Designing a nanobody against the flagellar protein FliT

The target is the flagellar protein FliT from Chromobacteriaceae: MTSQTARSALAELIEQLEPLTRELLEAANLRDRPRFSSLYGRSEAHVQQLLKTLEQEGRDQLSDEQREALHRVLIVREETQRQLANWAGQVKDELRTLSKSSKLNRQYKG

The starting binder is a nanobody, numbered sequentially along its chain: QVQLQESGGGLVQPGGSLRLSCAASGFTFSVYYMSWVRQAPGEGREWVSYINPFGDETYYADSVKGRFTIARDNVKNTLYLLMDSLKSDDTAVYYCARADPLLILLDPYGGPGVWGQGTQVTVSS

Modelled complex:
Amino acid sequence: MTSQTARSALAELIEQLEPLTRELLEAANLRDRPRFSSLYGRSEAHVQQLLKTLEQEGRDQLSDEQREALHRVLIVREETQRQLANWAGQVKDELRTLSKSSKLNRQYKG
Amino acid sequence: QVQLQESGGGLVQPGGSLRLSCAASGFTFSVYYMSWVRQAPGEGREWVSYINPFGDETYYADSVKGRFTIARDNVKNTLYLLMDSLKSDDTAVYYCARADPLLILLDPYGGPGVWGQGTQVTVSS
Repeated sequence: MTSQTARSALAELIEQLEPLTRELLEAANLRDRPRFSSLYGRSEAHVQQLLKTLEQEGRDQLSDEQREALHRVLIVREETQRQLANWAGQVKDELRTLSKSSKLNRQYKG
Repeated sequence: QVQLQESGGGLVQPGGSLRLSCAASGFTFSVYYMSWVRQAPGEGREWVSYINPFGDETYYADSVKGRFTIARDNVKNTLYLLMDSLKSDDTAVYYCARADPLLILLDPYGGPGVWGQGTQVTVSS
């Protein structure tokens, strides 16, 4: 990949990643599993390509504006992880409740 | 309190193998990106590998690709690095880190990530 082609790919990847990352957080906040799963695959692909491009071409290909955009993306990704942790805790509580119901149902049937 | 504890390092001959482990506690391990980072004597830190929360997307530095395997066990809250075909250039302290790959990219010297104490790997004949 040439340096000019790398800079074009970086700009496009970063421009697409920021709104995608915000959509991921929204899906996490709403507990929307299908939407989250669809967006997650696309987000992962963008991050992987970004890492590959910068490993090959060097981090000095990023402008200050692009570095700031990626910092904003990182902040939102960290919040998304916090929401997934809350979501996982909610699922654990629901499974505890279902386990209690299963014990009660077994008692009545038996 | 978030804690990461590495183990499994040691002295090994070139061509040998090691398995590093990292026990995680104090956070919901299964939803975080996890990484291995190494630092050779007198050198900066080098990102070795990361694995996404689900364990189905991984990334390896070119220097270790094909020889190292990152894995995670979300039931045991443990991260692994399986190292094969070890070379003298692999001699380093290996750190387990809770770190998004973008953090690694943007700030290789630091950032708000959580790091373990490290485990020494020495490859010497």

All structures and effects on binding described here are computed, so they are plausible estimates and not measurements.

The first variant makes the change L103P in the binder's CDR3 loop and is predicted to bind far worse than the starting design. Leu103 rests against the target's Leu74, whereas with proline no reliable binding pose emerges. Proline shortens the hydrophobic side chain and restricts the backbone, and either effect could unsettle the loop. The starting design remains the incumbent.

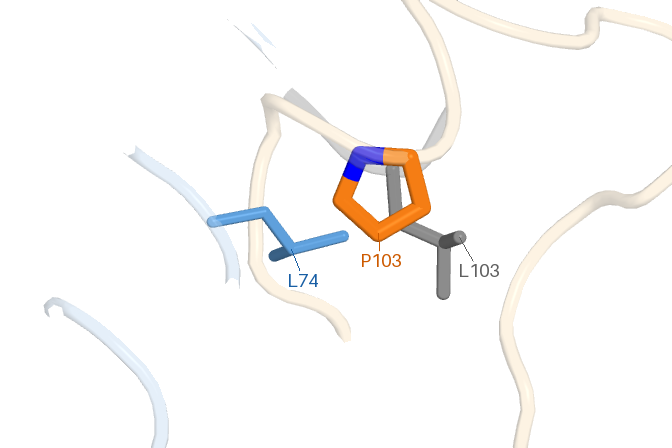
L103P is shown beside target Leu74, with the old side chain in gray, the new one in orange and the target in blue. Only one of the repeated predictions is pictured each time, with dashes for its possible hydrogen bonds; the text goes by what most predictions agree on, which may be fewer bonds.

D100I, also in CDR3, is far inferior by the score. The binder's Asp100 lies against target Leu74 and Arg77 and forms a salt bridge with the arginine. With isoleucine, the binder cannot be placed with confidence. A hydrocarbon side chain cannot balance the positive charge, which probably accounts for the loss.

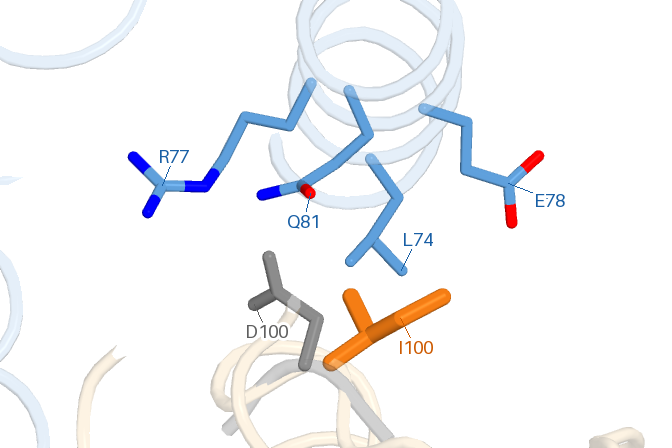
D100I is shown with target Leu74, Arg77, Glu78 and Gln81.

With L102I in CDR3, the nanobody is predicted to bind better, and this variant becomes the incumbent. Leu102 touches the target's Val47, Val73 and Arg77; isoleucine keeps these partners and adds Leu70 and Leu74. The two side chains are the same size, so branching nearer the backbone seems to suit this largely hydrophobic surface between helices.

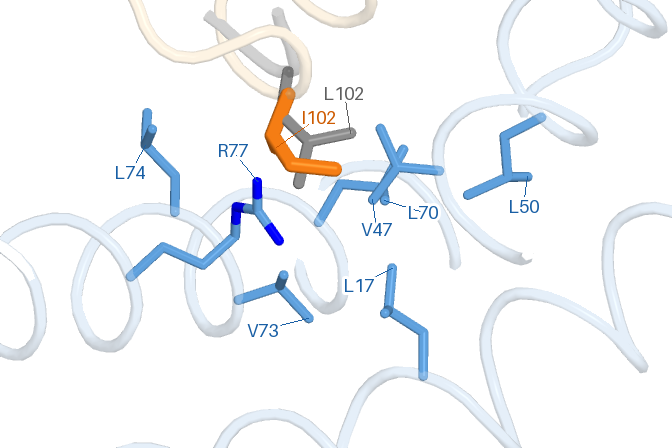
L102I is shown among target residues including Val47, Leu70, Val73, Leu74 and Arg77.

Y33V in CDR1 scores about level with the incumbent and is not kept. Tyr33 hydrogen bonds to target Tyr40, Glu44 and Arg77, while valine only grazes the surface. Meanwhile, binder Asn52 and Pro53 settle against target Tyr40, and binder Phe54 reaches target Phe36. This new packing may offset the lost bonds.

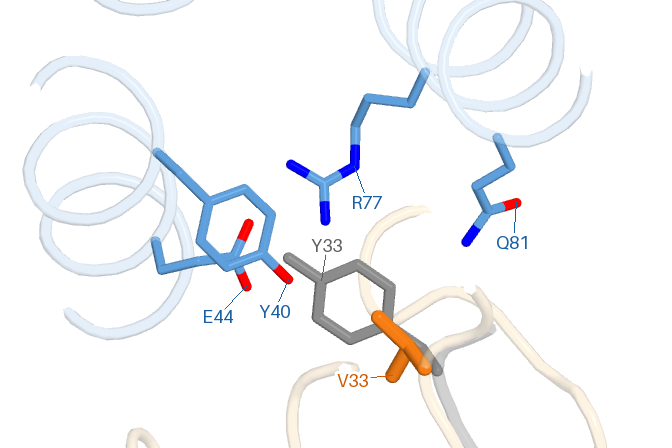
Y33V is shown with target Tyr40, Glu44, Arg77 and Gln81.

The CDR3 change P101T is predicted to make binding far worse. Pro101 sits on the target's Val47, whereas threonine hydrogen bonds to its Glu44 and Arg77. The pose shifts: binder Val31 leaves target Leu84, and binder Tyr33 loses its bond to target Tyr40 and its packing on Glu44. The new bonds apparently cannot make up for disturbing a loop shape that proline supports.

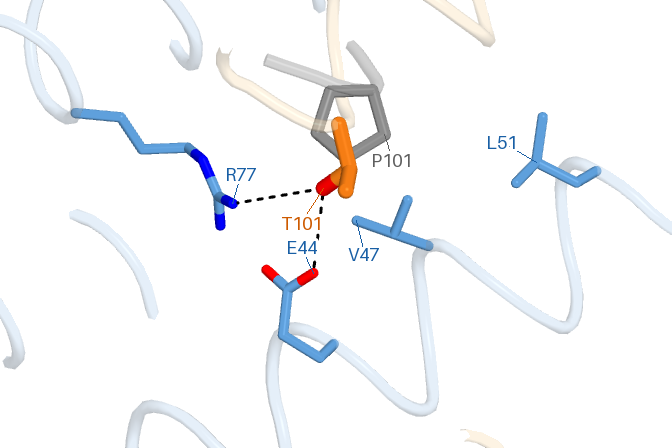
P101T is shown with target Glu44, Val47, Leu51 and Arg77.

T28I in CDR1 leaves predicted binding essentially unchanged, so the incumbent stays. Threonine and isoleucine both lean on target Ala85, suggesting that the hydroxyl matters little here. Elsewhere, binder Leu106 gains a backbone hydrogen bond to target Arg67, with no evident benefit.

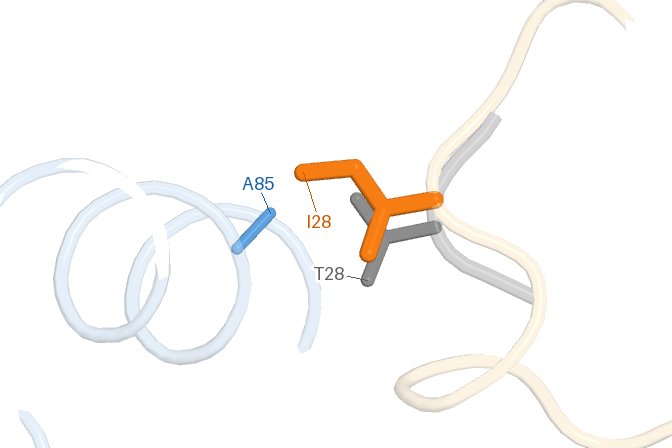
T28I is shown next to target Ala85.

E57Y in CDR2 is superior by the score and joins L102I in the incumbent. Glu57 only skims the target's Glu44 and Gln48, while tyrosine lies against its Tyr40 and Glu44. The gain plausibly comes from adding a broad packing surface and removing a negative charge near an acidic residue. The backbone bond from binder Leu106 to target Arg67 appears here too.

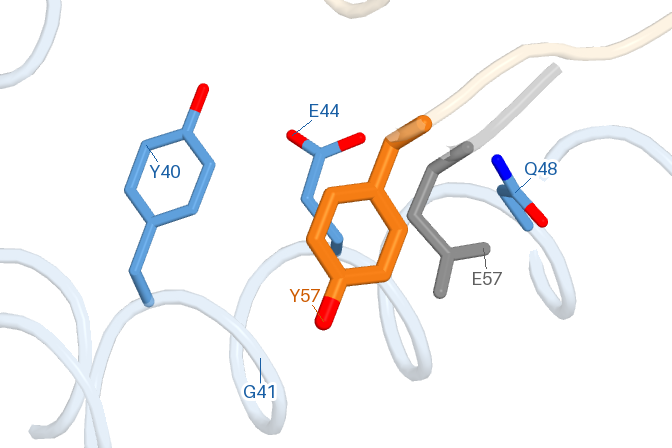
E57Y is shown with target Tyr40, Gly41, Glu44 and Gln48.

The F54D variant, altered in CDR2, is predicted to bind about as well as the incumbent and is set aside. Phe54 contacts target Tyr40, and aspartate finds no lasting partner. This aromatic contact therefore looks dispensable, perhaps because binder Tyr57 also covers that residue.

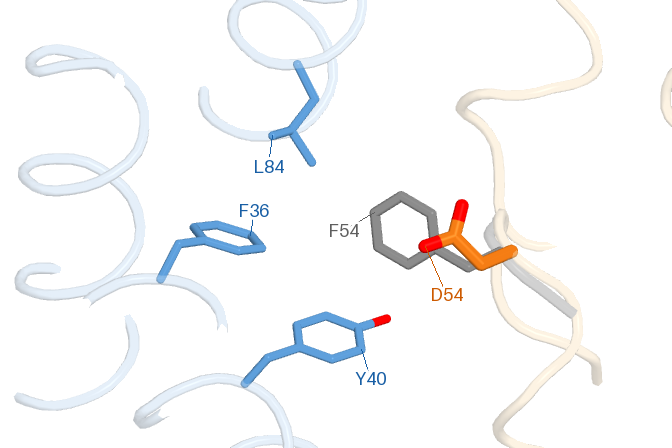
F54D is shown with target Phe36, Tyr40 and Leu84.

Back in CDR3, P101W is far inferior by the score. Where proline meets target Val47, tryptophan also reaches Leu17, Leu50, Leu51 and Arg77. However, binder Asp100 and Ile102 stop packing against that arginine, and binder Tyr33 loses its bond to target Tyr40. As with threonine, replacing the compact, rigid proline seems to buy local contacts at its neighbors' expense.

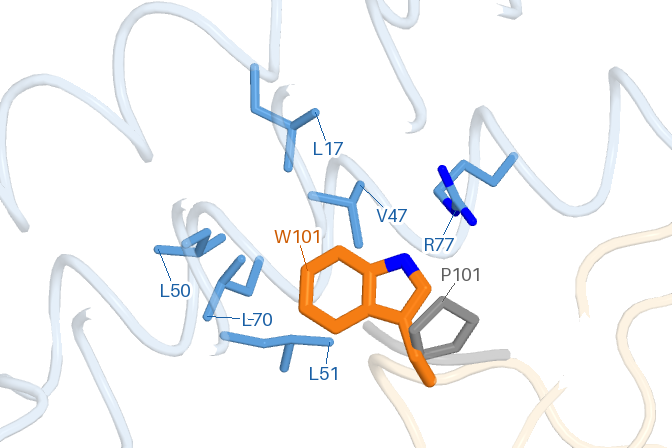
P101W is shown among target Leu17, Val47, Leu50, Leu51, Leu70 and Arg77.

Predicted binding is worse with P53T in CDR2. Pro53 hardly meets target Tyr40, whereas threonine both packs against it and hydrogen bonds to it. Binder Tyr33 also gains packing on target Gln81. Yet binder Tyr59 and Asp100 lose their respective bonds to target Glu55 and Gln81, and binder Pro108 leaves target Arg59. These scattered losses may outweigh the gains.

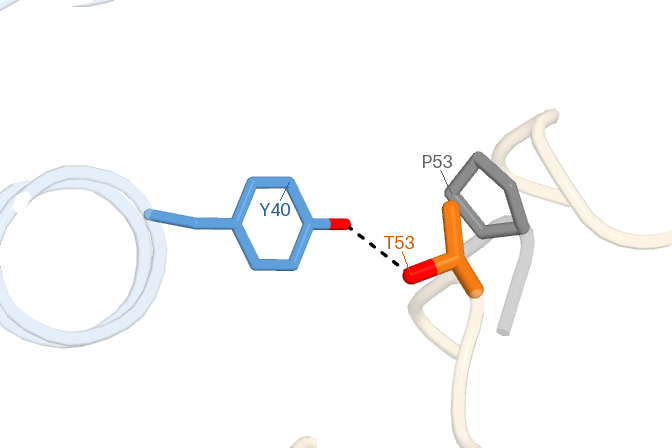
P53T is shown next to target Tyr40.

N52F, in the same loop, is predicted to bind far worse. Asn52 hydrogen bonds to the target's Tyr40, while phenylalanine presses on its Glu44 and Gln48. Despite some new packing elsewhere, binder Tyr33, Tyr50 and Asp100 lose hydrogen bonds to target Tyr40, Gln48 and Gln81, respectively. A bulky nonpolar ring probably disrupts this polar network.

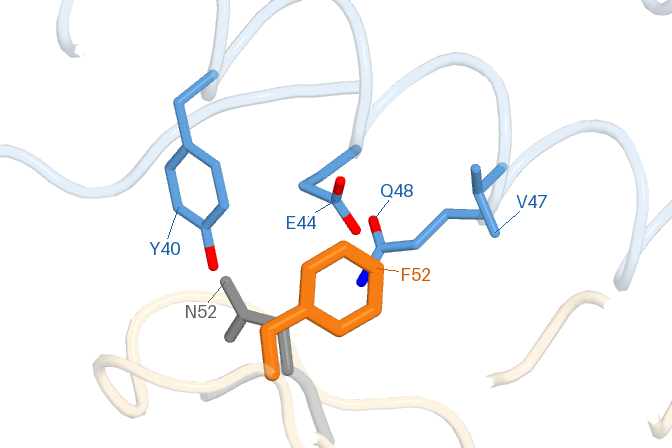
N52F is shown with target Tyr40, Glu44, Val47 and Gln48.

V31N in CDR1 is neither superior nor inferior by the score and is not carried forward. Val31 touches target Leu84 and Ala85. Asparagine keeps the alanine contact and makes a backbone hydrogen bond to target Gln81. Binder Asp100 loses its own bond to that glutamine, and binder Tyr33 stops packing on target Arg77, so the exchange may simply be even.

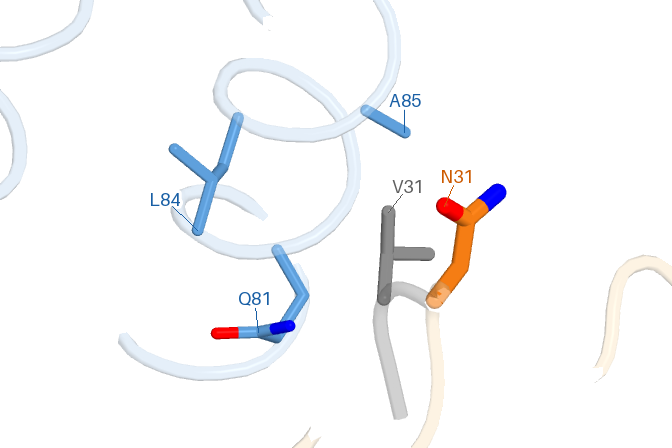
V31N is shown with target Gln81, Leu84 and Ala85.

The CDR3 change L106R is inferior by the score. Both side chains lie against target Arg67, Leu70 and His71, and the backbone bond to Arg67 persists, so the contacts alone do not explain the result. Placing a positive charge beside the target's arginine is one possible cost.

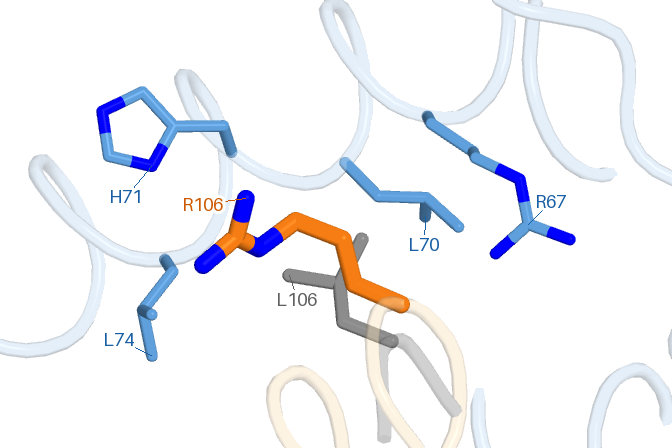
L106R is shown with target Arg67, Leu70, His71 and Leu74.

V31A in CDR1 is predicted to bind better and is added to the incumbent. Alanine retains valine's contacts with target Leu84 and Ala85, while binder Tyr33 gains packing and a backbone hydrogen bond with target Gln81. Being smaller than either valine or asparagine, alanine may let the loop settle closer to the helix.

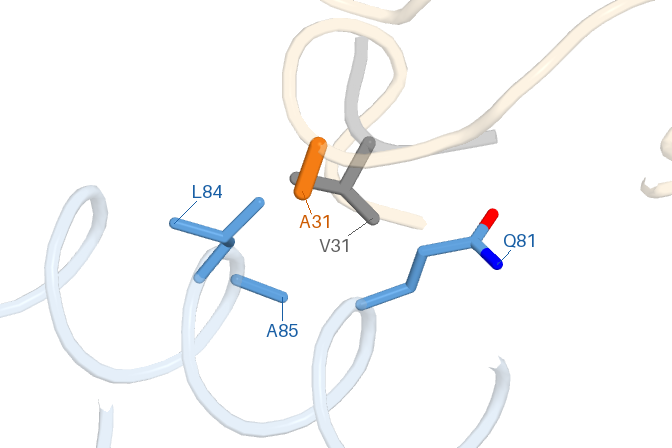
V31A is shown with target Gln81, Leu84 and Ala85.

Y32F, at the adjacent position, makes no appreciable difference to the score, and tyrosine stays. Either ring rests on target Gln81, which suggests that this contact does not need the hydroxyl.

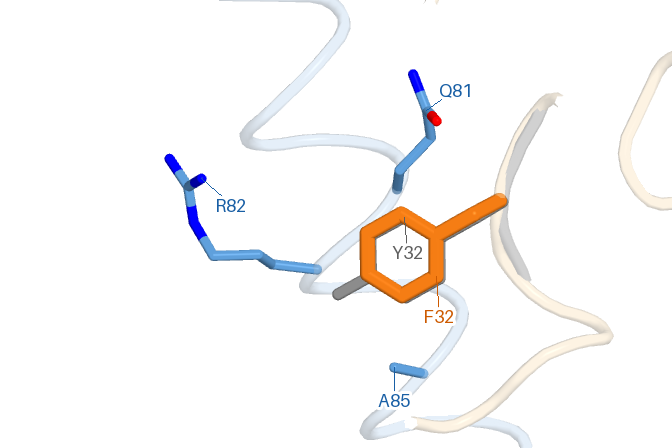
Y32F is shown with target Gln81, Arg82 and Ala85.

With I102F in CDR3, the design is predicted to bind worse. Phenylalanine keeps all of isoleucine's partners and adds target Leu17 and Leu50, and binder Asn52 gains a bond to target Tyr40. However, binder Leu105 and Leu106 lose their packing on target Leu70 and Arg67, respectively. Taken with L102I, this suggests that shape matters more than bulk here, and that the ring displaces nearby parts of the loop.

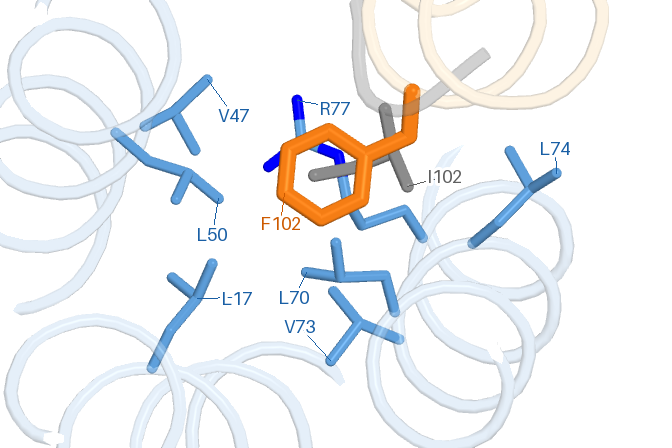
I102F is shown among target Leu17, Val47, Leu50, Leu70, Val73, Leu74 and Arg77.

Y109F in CDR3 roughly ties with the incumbent by the score and is not adopted. Neither ring stays in contact with the target. Binder Asn52 gains a bond to target Tyr40, while binder Ile104, Leu105 and Leu106 give up some interactions, with no clear net effect.

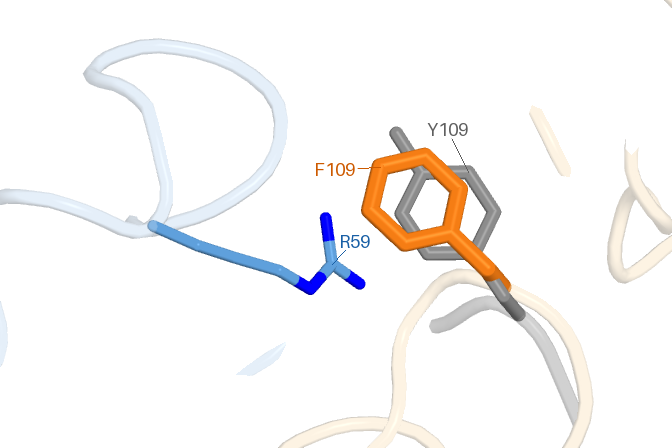
Y109F is shown with target Arg59.

Y109E leaves predicted binding about the same, and the incumbent stands. Glutamate also lacks a steady target partner, although binder Leu106 gains a backbone bond to target Arg59. Tolerance of both a ring and a charge suggests that this side chain contributes little to the interface.

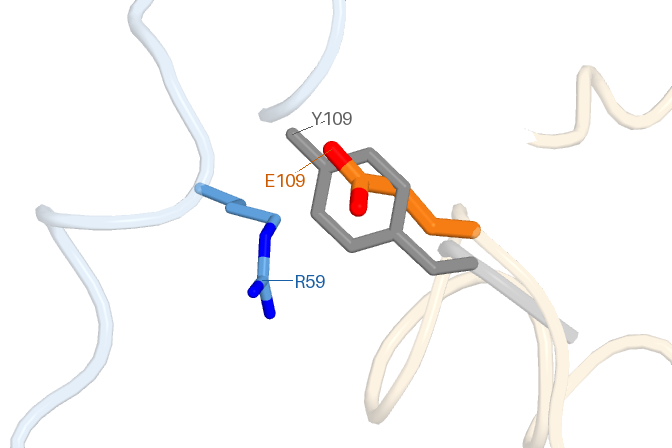
Y109E is shown with target Arg59.

The best design overall carries V31A, E57Y and L102I, has a confidently modelled interface, and is predicted to bind far better than the start: QVQLQESGGGLVQPGGSLRLSCAASGFTFSAYYMSWVRQAPGEGREWVSYINPFGDYTYYADSVKGRFTIARDNVKNTLYLLMDSLKSDDTAVYYCARADPILILLDPYGGPGVWGQGTQVTVSS

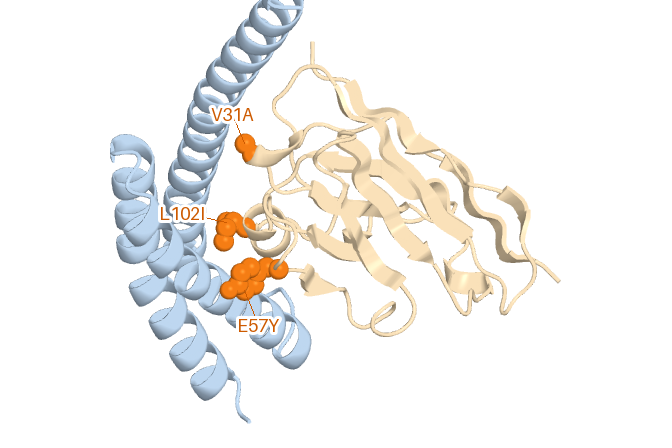
The final complex is shown with the target in pale blue, the binder in pale orange and the changed side chains as orange spheres.

The predictions favor a binder whose CDR3 lays well-fitted aliphatic side chains across FliT's helices. Binder Ile102 meets target Val47, Leu70, Val73 and Leu74, and binder Leu103 through Leu106 extend this hydrophobic surface. The loop appears to need proline at 101 for its shape and aspartate at 100 to pair with target Arg77. In CDR2, the predictions favor tyrosine at 57 against target Glu44, a small polar asparagine at 52 and proline at 53. In CDR1, they favor alanine at 31 against target Leu84 and Ala85. Binder positions 28, 32, 33, 54 and 109 tolerate the changes tried.

The changes to avoid in the binder, according to these predictions, are proline at 103, a nonpolar replacement for Asp100, arginine at 106, threonine in place of Pro53 or Pro101, and large aromatic rings at 52, 101 or 102. Extra contacts at one position seem to help only when the surrounding interface keeps its fit.